An arginine on a strand of GroES, the bacterial co-chaperonin that caps GroEL, stands out at this binding site. Its long stem and charged tip meet aromatic, acidic and basic side chains of the starting design, a 63-residue minibinder.

Target sequence: MKLHPMEDRIVVRPAESEERTASGLVIPDTAKEKPQQGEVLAVGPGRRAEASGEIIPLDVKVGDRVVYSKYGGTEISVDGEDLLILSSRDVLAKVEK

Starting binder: GPRDPNADYYLEYDVFVAPKGKLDNIVLAKWYDTEKEMLAMKKKYEKEYPGYEVLAQIAKFKN

Computed backbone of the complex, before any changes:
Amino acid sequence: MKLHPMEDRIVVRPAESEERTASGLVIPDTAKEKPQQGEVLAVGPGRRAEASGEIIPLDVKVGDRVVYSKYGGTEISVDGEDLLILSSRDVLAKVEK
Amino acid sequence: GPRDPNADYYLEYDVFVAPKGKLDNIVLAKWYDTEKEMLAMKKKYEKEYPGYEVLAQIAKFKN
Repeated sequence: MKLHPMEDRIVVRPAESEERTASGLVIPDTAKEKPQQGEVLAVGPGRRAEASGEIIPLDVKVGDRVVYSKYGGTEISVDGEDLLILSSRDVLAKVEK
Repeated sequence: GPRDPNADYYLEYDVFVAPKGKLDNIVLAKWYDTEKEMLAMKKKYEKEYPGYEVLAQIAKFKN
């Protein structure tokens, strides 16, 4: 991809998801605050520390799976694909194996 | 499950642990290869994190 996010921003491709119960049944959408997930497609160089001026690299890399807050992101369309630009603060967790 | 490079999508079987009422404060996020593993780990984390909400989700990613 040819997007290069600035500072602490990342580009994420949203994933579809559905919650499962212990029985494996899909829970109907009655909850308004479900975790959003996506794949990281691009990562900015990091943020500059105010005191030292040092660049602090992001703890997220291309290919990572992240849970994020959609309300902080900016939606974009690249080559007909709907993506999100997030700040690192919008990333709630990395999903690890 | 094992990734098929010829498929349009692949699945990840996720478990998230967060305090009840604070789903934006995730303390554990893991994924597994199968639904069986995911559901077994959901039960395990429910025992290990009393008072927390443990969510199991199937995430669909573009290949």

All structures and outcomes here are computed rather than measured, and real binding may differ. Each variant is made from the best design so far, called the template. Residues belong to the binder unless marked as the target's.

The first variant puts asparagine in place of Ala29, arginine in place of Trp31, lysine in place of Leu39 and histidine in place of Ile58, and is predicted to be a far poorer binder than the template. In the template, Ala29 and Trp31 pair backbones with target Glu96 and cover target Val95, Ile58 pairs with target Glu18, and Leu39 touches target Ala22. The variant cannot be placed reliably, so the damage cannot be traced to one mutation.

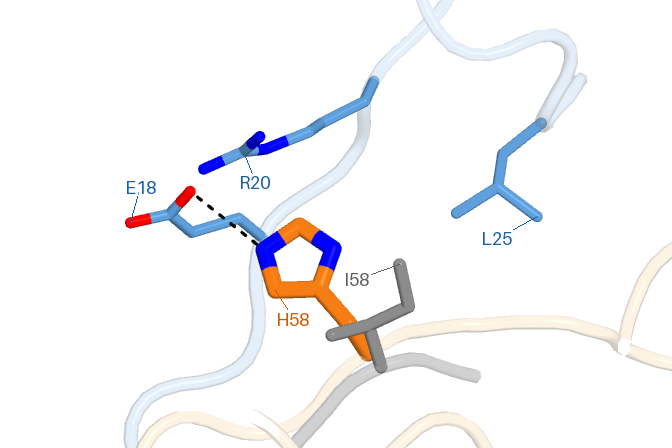
Histidine (new, orange) in place of Ile58 (old, gray), with target Glu18, Arg20 and Leu25 in blue. Dashes in these pictures mark polar contacts in a single prediction; a bond that most other predictions lack is treated as absent in the text.

Glycine in place of Asn6, tyrosine in place of both Asp24 and Met41, and valine in place of Ile58 leave the predicted association about the same, so the template stays. Positions 6 and 41 make no lasting contact, and Tyr24 still rests on target Leu92. Valine, branched like isoleucine, keeps the backbone bond to target Glu18 and the contact with target Arg20.

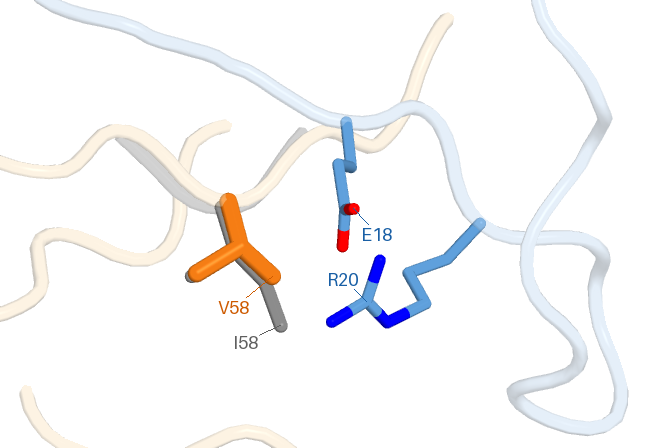
Valine in place of Ile58, with target Glu18 and Arg20.

With lysine in place of Ala40 and histidine in place of Leu55, we'd expect binding on par with the template's, and neither is kept. Position 40 stays off the target, while His55 trades target Pro35 for target Ala31, apparently an even exchange.

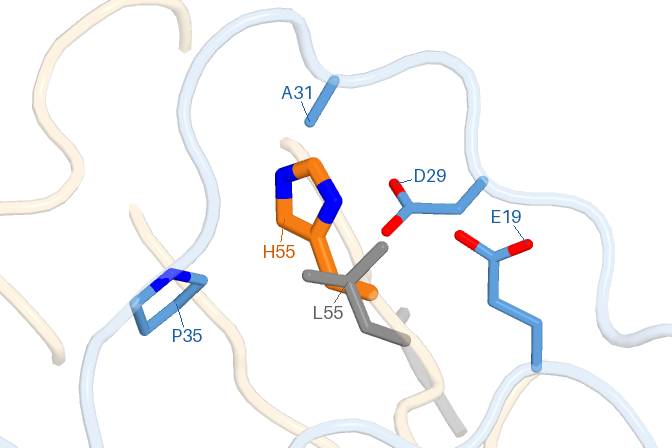
Histidine in place of Leu55, with target Ala31 and Pro35.

Aspartate in place of Glu12 and lysine in place of Leu55 leave predicted affinity flat and the template unchanged. The shorter acid still forms a salt bridge with target Arg65. Lys55 keeps the contact with target Pro35 and adds a salt bridge to target Glu19, with no evident net benefit.

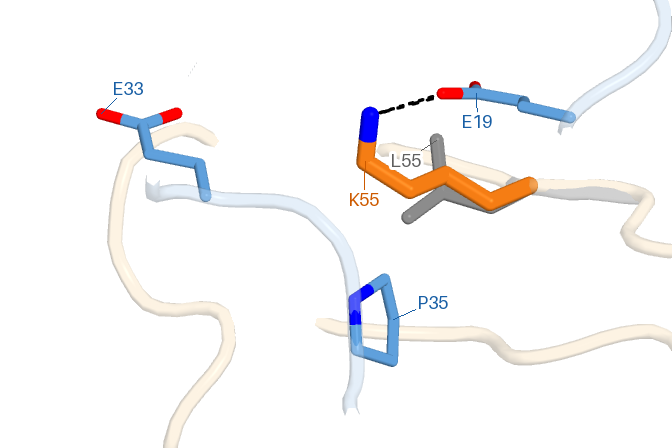
Lysine in place of Leu55, with target Glu19 and Pro35.

Methionine in place of Asp14 and alanine in place of Lys43 give a firmer modelled hold, and this variant becomes the template. Met14 gives up a hydrogen bond to target Gln37 to lie against target Gln37, Arg65 and Val95, while Gln57 picks up a bond to that glutamine. Position 43 makes no steady contact, so methionine seems the likelier cause, though it is not tested alone.

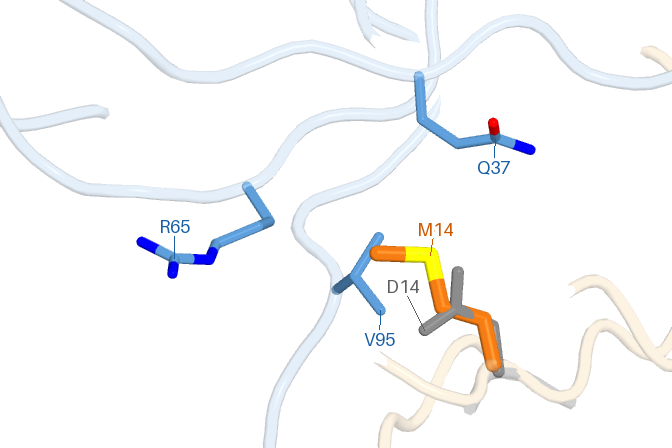
Methionine in place of Asp14, with target Gln37, Arg65 and Val95.

Aspartate in place of Met14, lysine in place of Asp24, alanine in place of Lys42 and isoleucine in place of Leu55 make a better predicted binder, and all are carried forward. Asp14 restores its hydrogen bond to target Gln37, so methionine is dispensable. Ile55 reaches target Glu19 as well as Pro35, and Leu23 settles against target Glu33 and Pro35. Lys24 only grazes target Leu92, and Ala42 has no steady partner. Better packing around the proline may explain the group's gain.

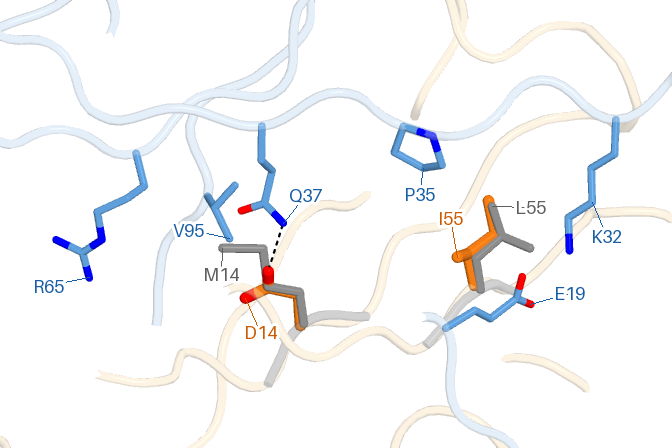
Aspartate in place of Met14 and isoleucine in place of Leu55, with target Glu19, Pro35 and Gln37.

Aspartate in place of Glu12 and valine in place of Ile26 greatly weaken the predicted association, and are dropped. Asp12 keeps the salt bridge to target Arg65. Ile26 lies on target Leu92 and Ala93, whereas valine scarcely reaches the alanine. Since Asp12 is tolerated in an earlier variant, lost hydrophobic packing is the stronger suspect.

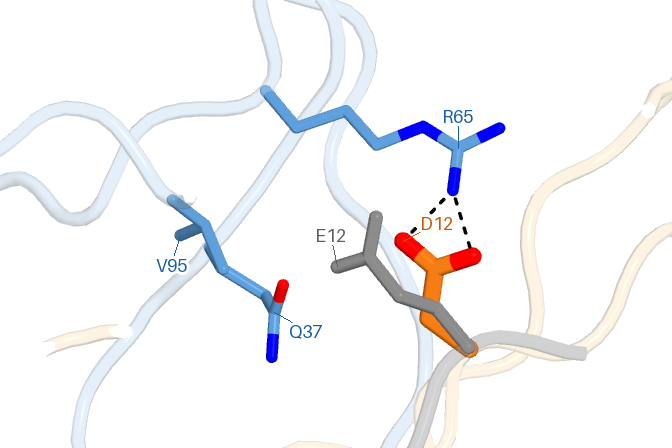
Aspartate in place of Glu12, with target Gln37, Arg65 and Val95.

With phenylalanine in place of Ile26, serine in place of Thr34, valine in place of Ile58 and arginine in place of Lys60, we'd expect much weaker binding than the template's. Phe26 adds contacts with target Pro35 and Val67, and Arg60 forms a salt bridge with target Glu16, but Leu23 leaves target Glu33 and Pro35. The larger ring may crowd the leucine out, a reminder that new contacts can cost old ones.

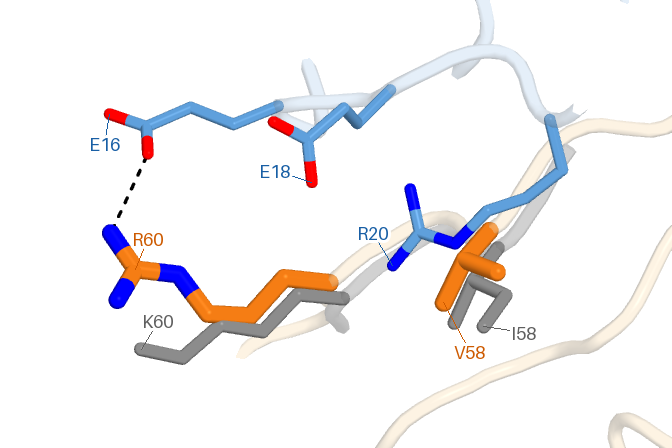
Valine in place of Ile58 and arginine in place of Lys60, with target Glu16, Glu18 and Arg20.

Proline in place of Leu23 and valine in place of Ile58 bring predicted affinity down, and the template stands. Val58 preserves the isoleucine's contacts, which points toward position 23. Leucine there spans target Glu33, Pro35 and Leu92, while the compact, rigid proline merely brushes the glutamate.

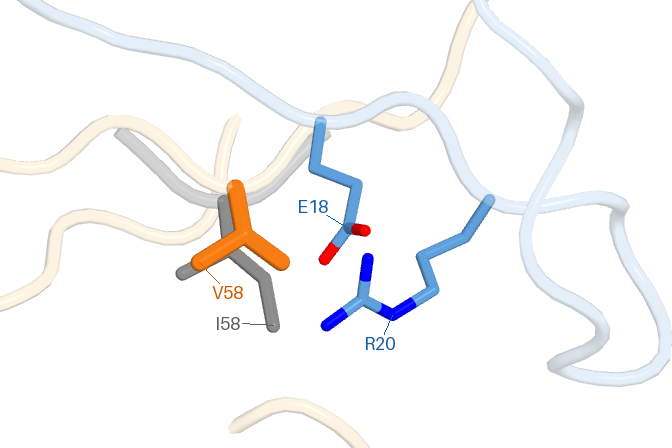
Valine in place of Ile58, with target Glu18 and Arg20.

Phenylalanine in place of both Asp14 and Trp31 gives a far looser modelled hold than the template's. Phe14 touches target Gln37 and Val95, but its ring cannot supply the hydrogen bond to the glutamine. Phe31 still lies along target Val95, Glu96 and Lys97, yet loses the backbone bond to the glutamate. Either loss could matter, as could Phe16 slipping off target Val95.

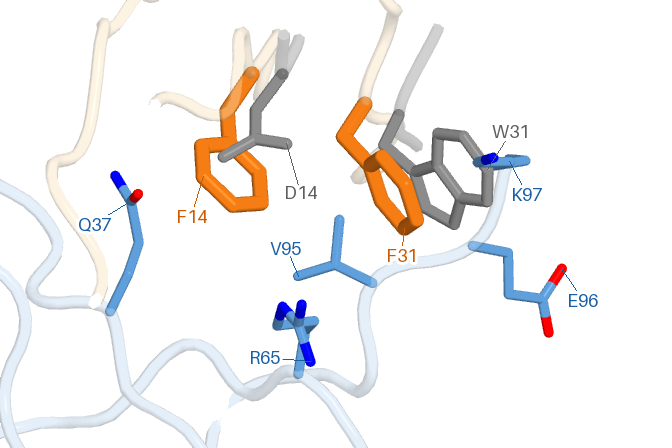
Phenylalanine in place of Trp31 and Asp14, with target Gln37, Val95, Glu96 and Lys97.

Threonine in place of Asp14, asparagine in place of Ala29, tyrosine in place of Trp31 and lysine in place of Ile58 make a far poorer predicted binder, and none is kept. Thr14 and Tyr31 maintain their predecessors' contacts. Asn29, however, loses the backbone bond to target Glu96, and Lys58 brings a positive charge close to target Arg20. Frayed strand pairing and repulsion are both plausible causes.

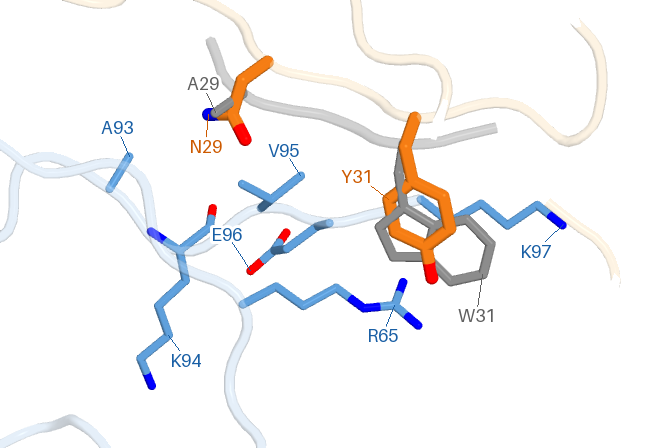
Tyrosine in place of Trp31 and asparagine in place of Ala29, with target Val95, Glu96 and Lys97.

Relative to the template, aspartate in place of Glu35 and arginine in place of Met38 sharply weaken the computed association. Both original helix residues engage target Arg20, the glutamate through a salt bridge and the methionine through packing. The shorter Asp35 loses the bridge. Arg38 hydrogen-bonds to the backbone of target Arg20, but an added positive charge probably suits this spot poorly.

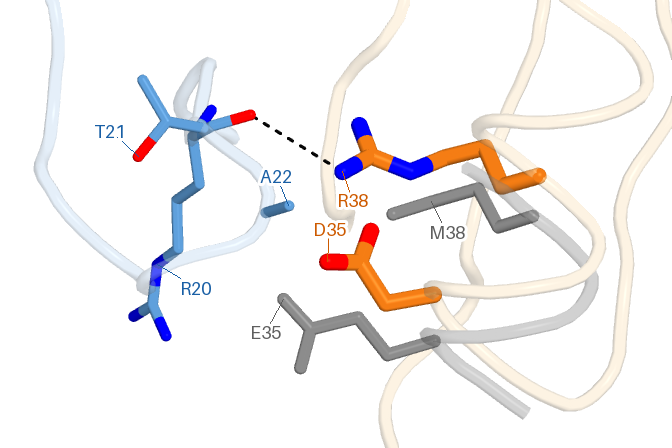
Aspartate in place of Glu35 and arginine in place of Met38, with target Arg20, Thr21 and Ala22.

With aspartate in place of Glu12 and alanine in place of Ile55, we'd expect weaker binding than the template's. The salt bridge to target Arg65 again survives. Alanine loses target Pro35 and hardly meets target Glu19, suggesting that position 55 needs a side chain with more reach.

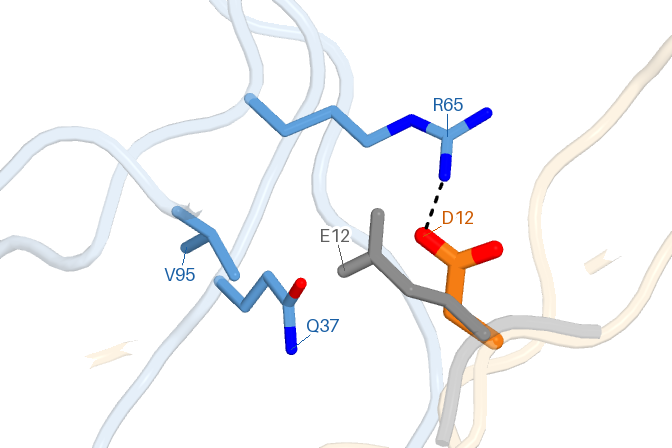
Aspartate in place of Glu12, with target Gln37, Arg65 and Val95.

Lysine in place of Glu53 and valine in place of Phe61 send predicted affinity far below the template's. The charge reversal swaps a salt bridge with target Lys32 for one with target Asp29. Phe61 spreads across target Ala15, Gln37, Gly38, Glu39 and Arg65, where the glycine leaves room for a flat ring. Valine reaches only the arginine, which is probably the greater loss.

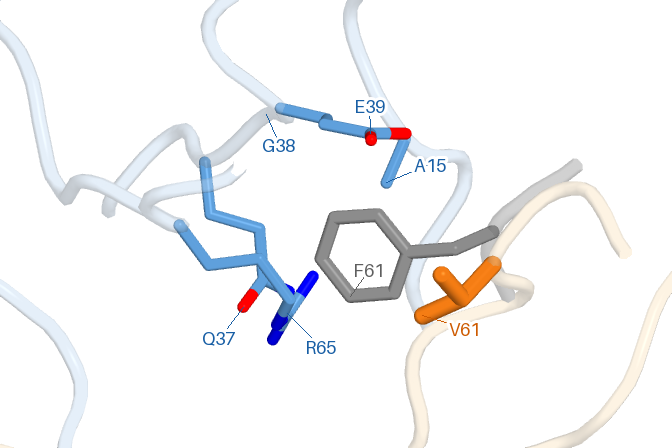
Valine in place of Phe61, with target Ala15, Gly38, Glu39 and Arg65.

Methionine in place of Phe16 and tryptophan in place of Glu35 give a much looser modelled hold, and the template remains. Phe16 covers target Pro35, Gln37, Val67 and Val95, a largely hydrophobic patch, whereas methionine retains only target Val67. Trp35 forfeits the salt bridge to target Arg20 and finds no other partner. Both mutations may contribute.

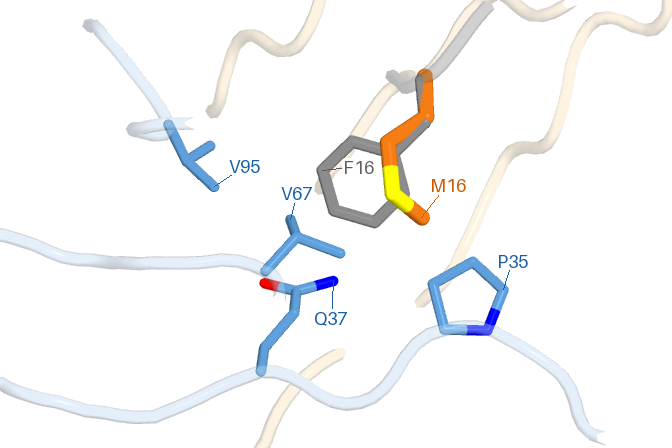
Methionine in place of Phe16, with target Pro35, Gln37, Val67 and Val95.

Tryptophan in place of Ala18 and phenylalanine in place of Leu39 make a better predicted binder, which becomes the template. Where alanine makes no steady contact, Trp18 lies against target Glu33 and Pro35 and hydrogen-bonds to the glutamate, a job suited to a broad ring with an NH group. Position 39 shifts from target Thr21 and Ala22 to target Arg20, Ala22 and Gly24. Together the rings seem to outweigh the loss of the Glu35 and Met38 contacts with target Arg20.

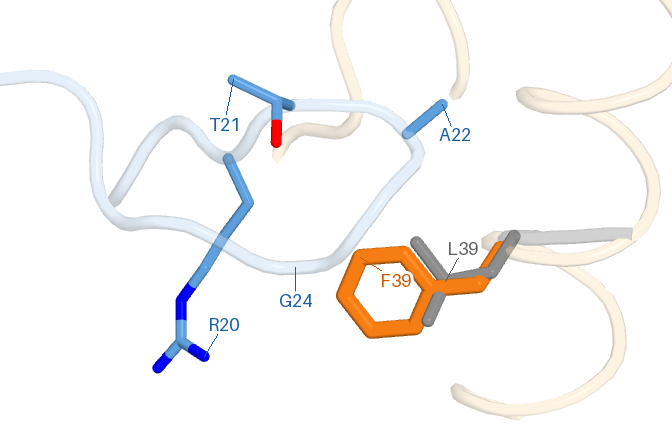
Phenylalanine in place of Leu39, with target Arg20, Thr21, Ala22 and Gly24.

Tyrosine in place of Trp18 and leucine in place of Gln57 weaken the predicted association, and are not kept. Tyr18 still touches target Pro35 and bonds to the backbone of target Glu33, but Gly21, Lys22 and Leu23 lose their backbone hydrogen bonds to that glutamate. Nonpolar Leu57 cannot replace glutamine's bonds to target Glu19, Gln37 and the Pro35 backbone. Either broken network could account for the decline.

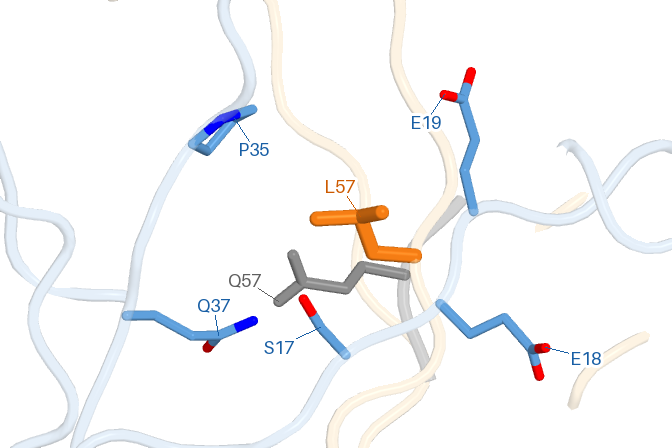
Leucine in place of Gln57, with target Ser17, Glu19, Pro35 and Gln37.

With aspartate in place of both Glu12 and Phe61, glutamate in place of Ala29 and methionine in place of Glu46, we'd expect far weaker binding than the template's. No trustworthy complex emerges, so the new contacts are unknown. Plausibly, Asp61 both removes the ring and sets an acid near target Glu39, while Glu29 sets another near target Glu96.

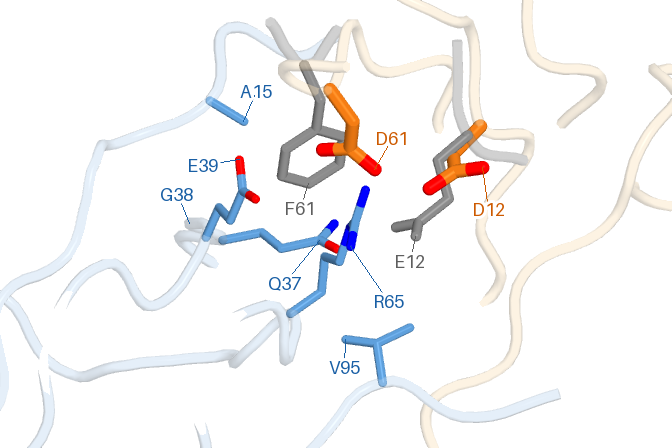
Aspartate in place of Phe61 and Glu12, laid onto the template's pose, with target Ala15, Gly38, Glu39 and Arg65.

The best design overall is the variant that introduces Trp18 and Phe39. It also inherits Lys24, Ala42, Ala43 and Ile55, has a confidently modelled interface, and is predicted to bind far better than the start.

Final binder: GPRDPNADYYLEYDVFVWPKGKLKNIVLAKWYDTEKEMFAMAAKYEKEYPGYEVIAQIAKFKN

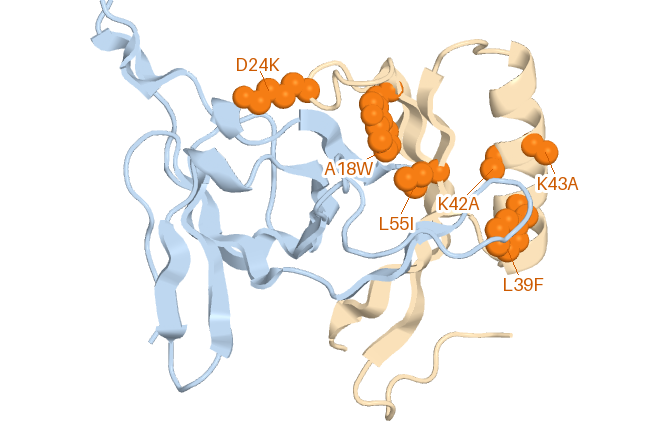
The whole final complex, with the target pale blue, the binder pale orange and the side chains that differ from the start as orange spheres.

Against GroES, the predictions favor a binder that pairs backbones with the target's strands: Ala56, Ile58 and Lys60 with target Arg20, Glu18 and Glu16, and Ala29 and Trp31 with target Glu96. They favor a small residue at 29 and a branched hydrophobic one at 58. Large aromatic rings suit position 16 on the hydrophobic patch, 31 along target Val95 to Lys97, 61 over target Gly38, 18 beside target Glu33 and Pro35, and 39 at the loop following target Arg20. Leucine at 23 and isoleucine at 26 and 55 complete the packing. The preferred polar partners are an acid at 12 for target Arg65, and glutamine at 57 for target Glu19 and Gln37. Position 14 accepts aspartate or methionine.

Because the mutations come in groups, what to avoid is inferred. The predictions disfavor shrinking positions 16, 23, 26, 55 or 61, enlarging 26 or 29, removing the hydrogen-bonding group at 57, and placing positive charge at 38 or 58 beside target Arg20.